Researcher: The binder covers a patch of helices and loops on a rhodanese domain-containing protein from Gnathostomata, a surface mixing charged, polar and hydrophobic side chains.

The target sequence is: MADCLILNVFCVDSEVSYKQLKTMFPSSSIQLFDVRNPDEFEAGHIPGSTNVPLGELQEALRLSSDQFKQRFGVRAPHKEDSSIVVYCQRGRRSATALDIMWALGFSRARHYAGGYSDWVQREEQ

The starting design, a 70-residue minibinder, is: QHHHSPEELRIIGILFLILFRKIEEQYERDLNDAENDDDEATRADDIAAVKLRYEVLVEQGTKAYRRAIQ

The two are predicted to dock like this:
Amino acid sequence: MADCLILNVFCVDSEVSYKQLKTMFPSSSIQLFDVRNPDEFEAGHIPGSTNVPLGELQEALRLSSDQFKQRFGVRAPHKEDSSIVVYCQRGRRSATALDIMWALGFSRARHYAGGYSDWVQREEQ
Amino acid sequence: QHHHSPEELRIIGILFLILFRKIEEQYERDLNDAENDDDEATRADDIAAVKLRYEVLVEQGTKAYRRAIQ
Repeated sequence: MADCLILNVFCVDSEVSYKQLKTMFPSSSIQLFDVRNPDEFEAGHIPGSTNVPLGELQEALRLSSDQFKQRFGVRAPHKEDSSIVVYCQRGRRSATALDIMWALGFSRARHYAGGYSDWVQREEQ
Repeated sequence: QHHHSPEELRIIGILFLILFRKIEEQYERDLNDAENDDDEATRADDIAAVKLRYEVLVEQGTKAYRRAIQ
């Protein structure tokens, strides 16, 4: 129990596979955040994702709902939301993002551990 | 307020020592993996993220420990 709350590596529900991510796209409820740098996002990103760079994430999640929407153009995540997925290039930055979100009370947030590298590989097949 | 017996405090201490050791081991592994990654384009950002994650996990663990021994 404590291991799941502190070390998300022991929490199987913390990850989303490429297949699971693809099944979530038909739903408008997914909240997909790319935590890479803006230049990485501009060069290519998962369709429908919003860029919230890792260095801005903690401040962004503390914004009011109106301020978040104004800044990012999408609705703010709520702490009870189960639709939150974060990703980065290969999973390292998004693992940190997940720990930040869990610390702030977004306990159902998950990450796409394969990241943009896996997305590009899978979409080219 | 809840007072803990000496035995309860000892058990709590052991559990958190194990937790902090796991946090340290994860940090060492993740840092080594990031430093040896061939992808230079993300290496600096990955290293910074590993260090930030360690800081967050230590802070969370410390808060949990303080709450457990109250």

Modeller: All the structures, and every verdict on whether an edit helps binding, come from computation rather than measurement.

Researcher: What does T42→S, in the binder's second helix, do?

Modeller: Predicted binding is reduced. T42 rests against the target's Q89 and hydrogen-bonds to its R90. Serine keeps the hydrogen bond but loses the packing, so threonine's methyl group probably contributes. Binder L19 also loses contact with target L7.

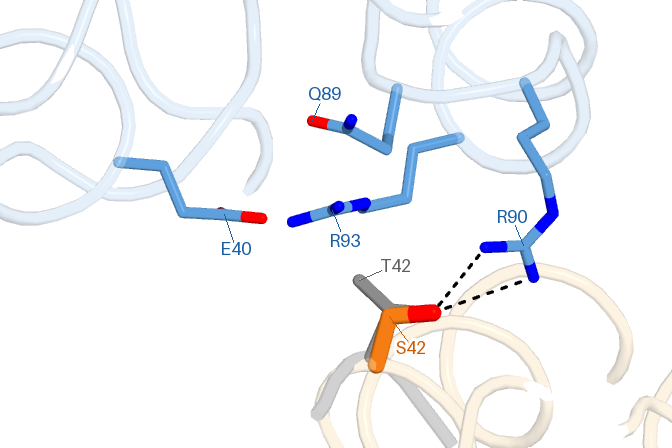
T42→S, with the old side chain gray, the new one orange, and target E40, Q89, R90 and R93 blue. The close-ups each come from a single predicted structure, whose polar contacts are dashed; only those that persist from model to model count as bonds in the text.

Researcher: And D46→R, a turn further along?

Modeller: That candidate is predicted to bind far more weakly than the start. D46 forms salt bridges with target R90, R92 and R93. Arginine would put positive charge inside this positive cluster, so repulsion is likely, though no reliable bound structure emerges.

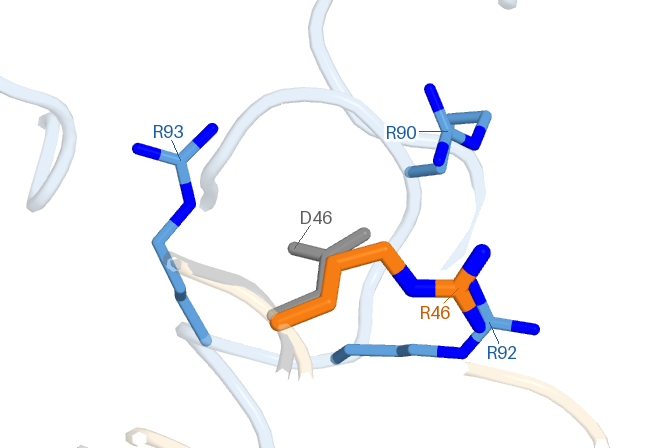
D46→R laid onto the earlier design's pose, with target R90, R92 and R93.

Researcher: How about D37→Q + T42→W?

Modeller: The pair is predicted to bind worse. D37, in the binder's loop, pairs with target R90 and R92. Glutamine removes its charge, while tryptophan replaces the hydroxyl that T42 offers R90 with a bulky ring. The new contacts are uncertain, and either edit could be responsible.

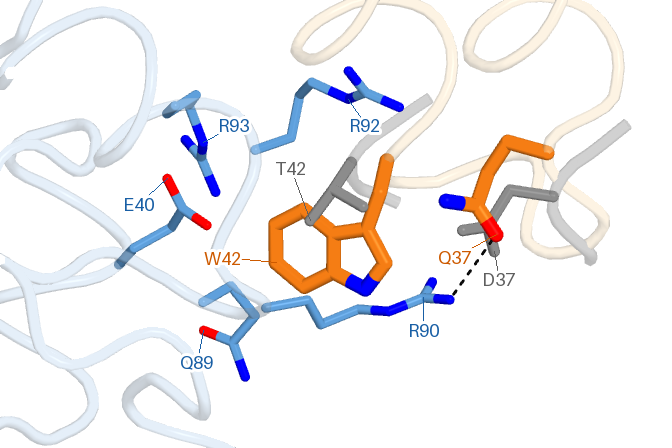
D37→Q + T42→W with target E40, Q89, R90, R92 and R93.

Researcher: What comes of D46→P + L57→E, both in the second helix?

Modeller: Predicted binding is greatly reduced. Proline removes the acid facing the target's arginines and may distort the helix. L57 lies against target L7 and D99, and glutamate could repel the latter. Both explanations are inferences, since the binder's placement is unresolved.

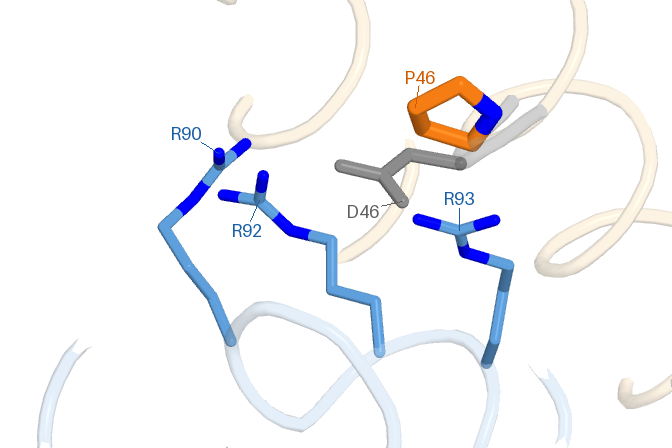
D46→P laid onto the earlier design's pose, beside target R90, R92 and R93.

Researcher: And K22→E, in the first helix?

Modeller: Predicted binding is essentially unchanged, so the start remains the running best. K22 leans on target F10, which glutamate only grazes, and binder R53 loses its packing against target A95. Neither contact seems decisive.

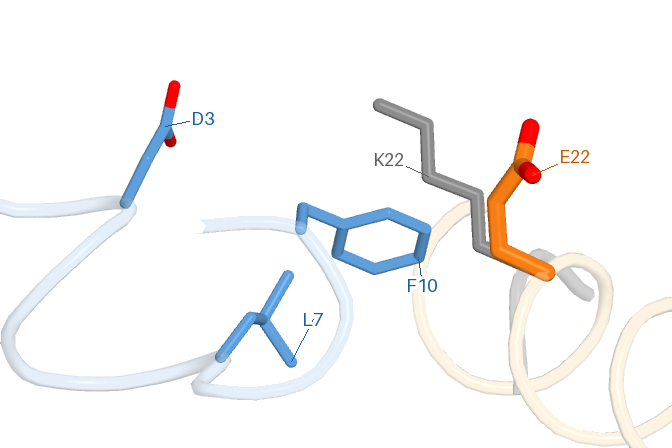
K22→E with target D3, L7 and F10.

Researcher: What about D45→R + V50→H, in the second helix?

Modeller: This candidate is predicted to bind much worse. D45 hydrogen-bonds to target N37 and forms a salt bridge with R93, despite sitting near the target's acidic E40. V50 only brushes target T96. Arginine might repel R93 and histidine might crowd the interface, but there is no dependable structure to check.

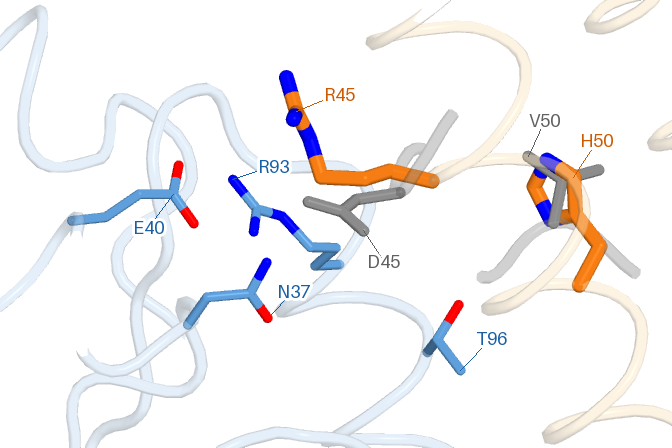
D45→R + V50→H with target N37, E40, R93 and T96.

Researcher: How does I23→V + A49→G fare, with an edit in each helix?

Modeller: It is predicted to bind more weakly. I23 hardly reaches target L7, whereas A49 nestles against target R93 and makes a backbone hydrogen bond with T96. Both edits trim side chains, and glycine may also loosen the helix. The resulting arrangement is unclear.

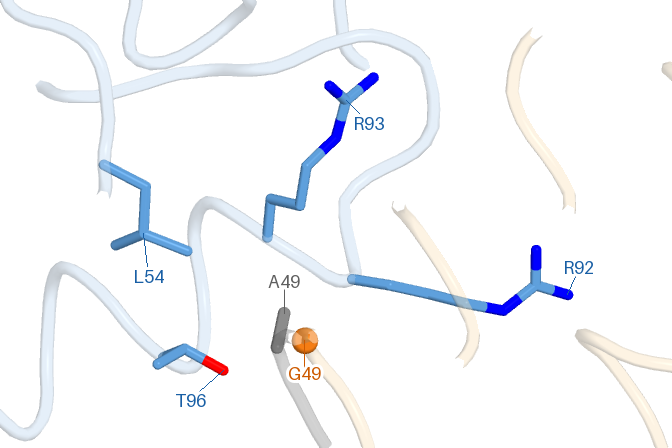
A49→G with target L54, R92, R93 and T96.

Researcher: What does D37→W do alone?

Modeller: It reduces predicted binding. Where the ring settles is uncertain, but it cannot replace aspartate's salt bridges to target R90 and R92. A need for negative charge here would also fit the earlier glutamine candidate.

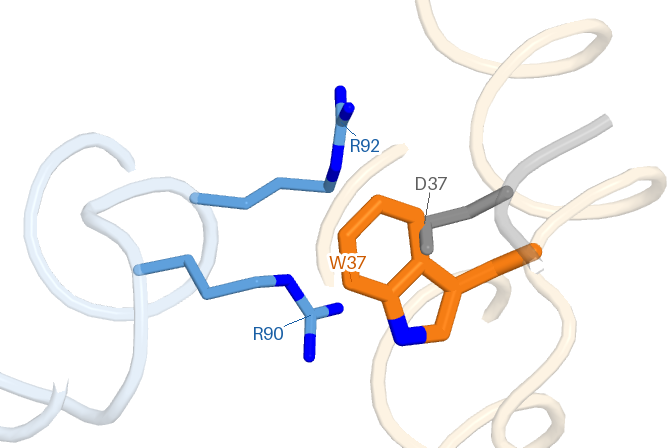
D37→W with target R90 and R92.

Researcher: And D45→W + A49→S?

Modeller: Predicted binding is reduced. Both original residues touch target R93. Tryptophan gives up the salt bridge to it, and serine adds a hydroxyl where a methyl group sits snugly. The modelled complex is unreliable, and the two effects cannot be separated.

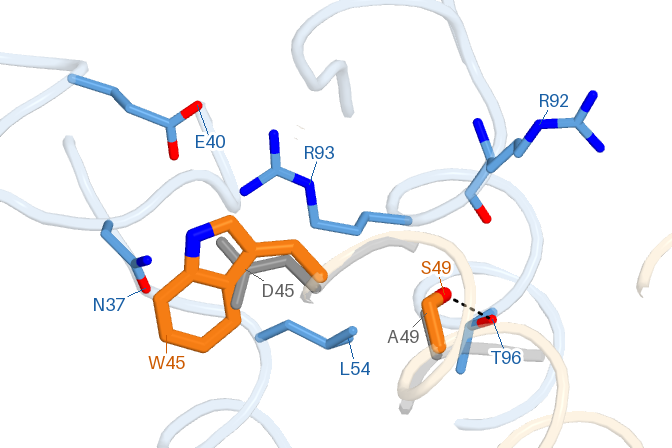
D45→W + A49→S with target N37, E40, L54, R92, R93 and T96.

Researcher: What happens with D46→N + Q60→V?

Modeller: The candidate is predicted to bind worse. Asparagine keeps roughly aspartate's shape but offers the target's arginines no charge. Further along the second helix, Q60 meets target A103, which the shorter valine might not reach. Neither new side chain can be placed with confidence.

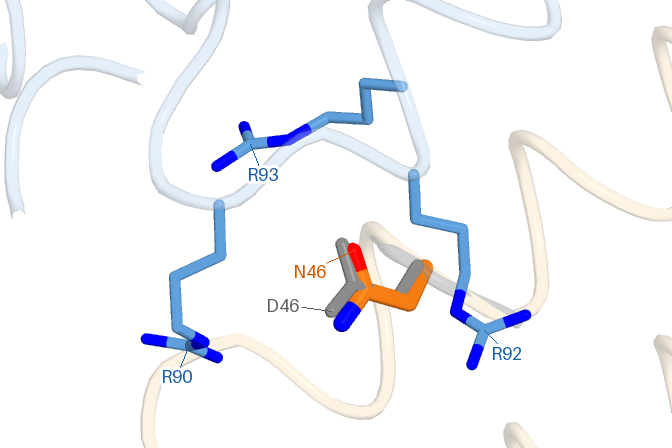
D46→N with target R90, R92 and R93.

Researcher: And D46→Q + L52→W?

Modeller: Predicted binding falls sharply. Position 46 again loses its charge, while a large ring replaces the second-helix leucine lying against target T96. No trustworthy pose results. Every candidate lacking D46 does worse, suggesting that the acid matters, though tryptophan may add its own penalty.

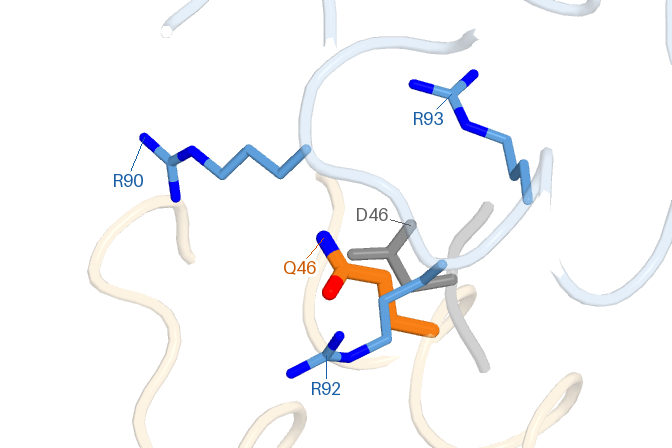
D46→Q with target R90, R92 and R93.

Researcher: What about D33→Y + R53→M?

Modeller: It is predicted to bind far more weakly. D33, in the first helix, makes a backbone hydrogen bond with target R92. R53, in the second, lies along target A95, T96 and D99, hydrogen-bonds to N8 and forms a salt bridge with D99. Methionine cannot supply those polar interactions, but the geometry is uncertain and tyrosine may share the blame.

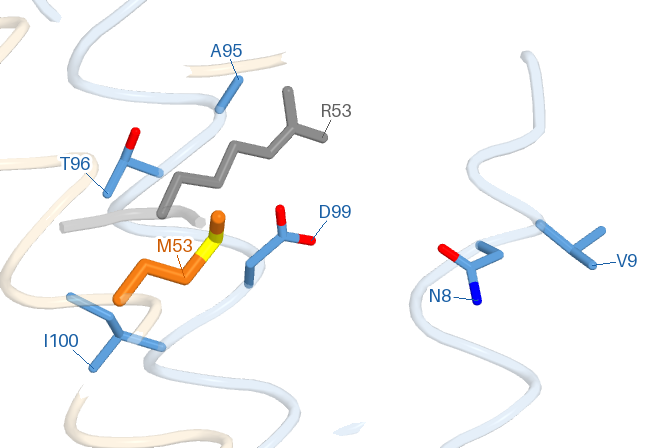
R53→M with target N8, V9, A95, T96, D99 and I100.

Researcher: And R53→Y by itself?

Modeller: Predicted binding is greatly reduced. The binder has no well-defined placement, but tyrosine, like methionine, lacks a positive charge for target D99. This single edit suggests that arginine provides more than bulk.

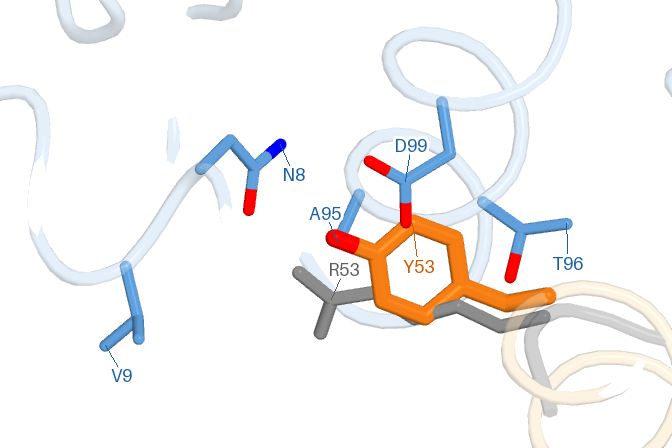
R53→Y laid onto the earlier design's pose, with target N8, V9, A95, T96 and D99.

Researcher: How does D38→P + E59→N fare?

Modeller: Predicted binding is improved, and both edits are carried forward as the running best. Neither position 38 in the loop nor 59 in the second helix steadily touches the target, before or after, so contacts do not explain the gain. Proline might stiffen the loop, but neither edit can be credited alone.

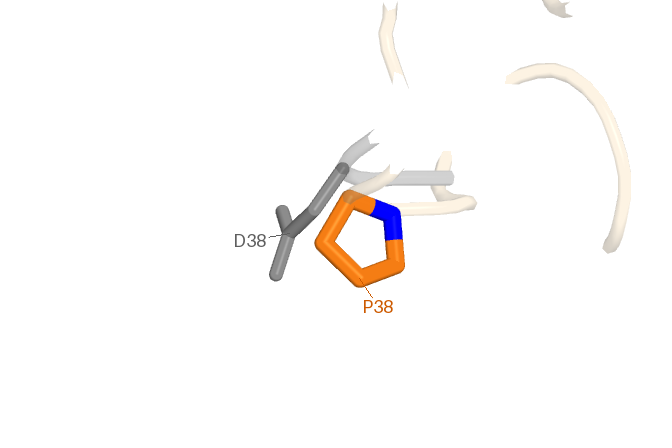
D38→P, with no target residue close enough to be drawn.

Researcher: On that background, what does L57→R do?

Modeller: The candidate is predicted to bind much more tightly and becomes the running best. In the preceding design, L57 only skims target D99, whereas arginine forms a salt bridge with it. The long, positive side chain appears to complement this acid alongside binder R53.

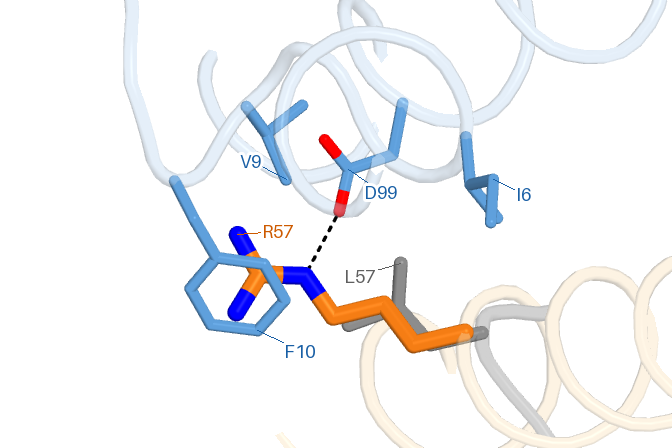
L57→R with target I6, V9, F10 and D99.

Researcher: What about D33→E + R57→L?

Modeller: It is predicted to bind far worse than the running best. E33 trades a backbone hydrogen bond with target R92 for a salt bridge, while binder D37 stops packing against R92. Leucine touches target V9 and D99 but loses the salt bridge. Given the previous result, that loss probably matters, although the separate effect of E33 is unknown.

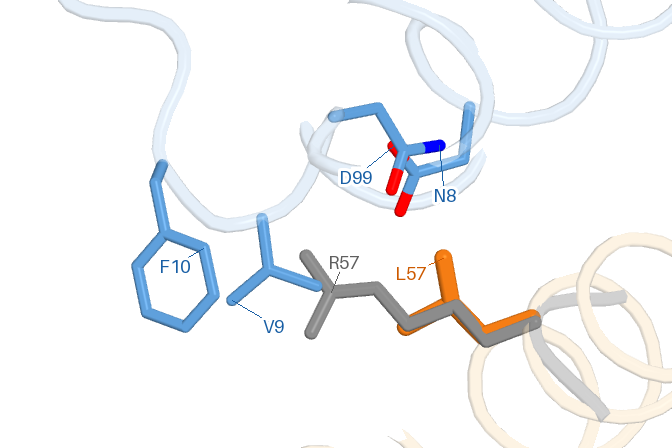
R57→L with target N8, V9, F10 and D99.

Researcher: And T42→K?

Modeller: Predicted binding is greatly reduced. Lysine loses threonine's contacts with target Q89 and R90 and scarcely reaches R93. Binder D33 also loses its hydrogen bond to target R92, D37 its packing there, and D46 its salt bridge to R90. A long, positive side chain probably unsettles the network around these arginines.

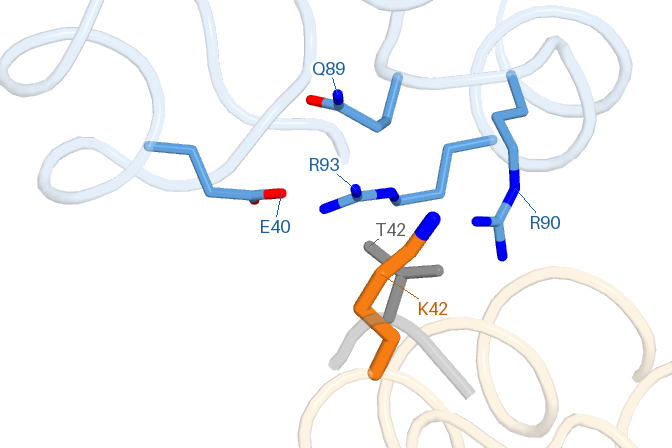
T42→K with target E40, Q89, R90 and R93.

Researcher: Which design is best overall?

Modeller: The one carrying D38→P + L57→R + E59→N. It is predicted to bind far better than the start, with a confidently modelled interface.

Its sequence is: QHHHSPEELRIIGILFLILFRKIEEQYERDLNDAENDPDEATRADDIAAVKLRYEVRVNQGTKAYRRAIQ

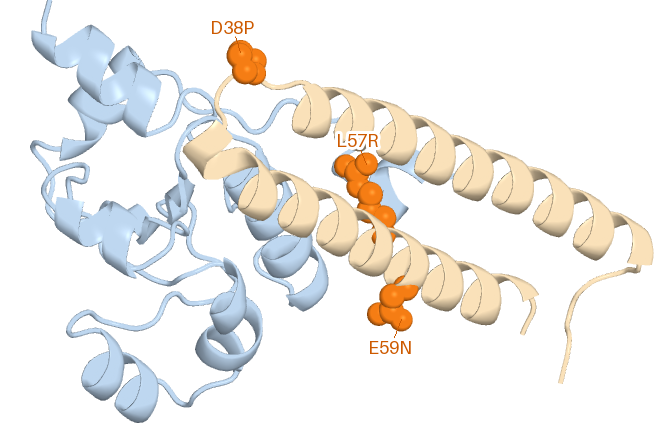
The final complex, with the target pale blue, the binder pale orange, and side chains that differ from the start as orange spheres.

Researcher: What does this target want from a binder?

Modeller: The predictions favor matching charges in two regions. Target R90, R92 and R93 call for binder acids, most clearly D46 and D37, with D45 supported by paired edits and D39 only by its contacts. Target D99 favors arginine at binder positions 53 and 57.

Between these regions, threonine is preferred at 42, and alanine appears to suit 49. Binder L15, L19, L52, V56 and A64 supply surrounding hydrophobic packing, though their individual contributions are untested.

The predictions argue against positive charge facing the arginine cluster, neutralizing the acids there, and uncharged replacements for R53 or R57. Proline, glycine and tryptophan along the second helix's binding face also look unfavorable, though that evidence comes only from paired edits.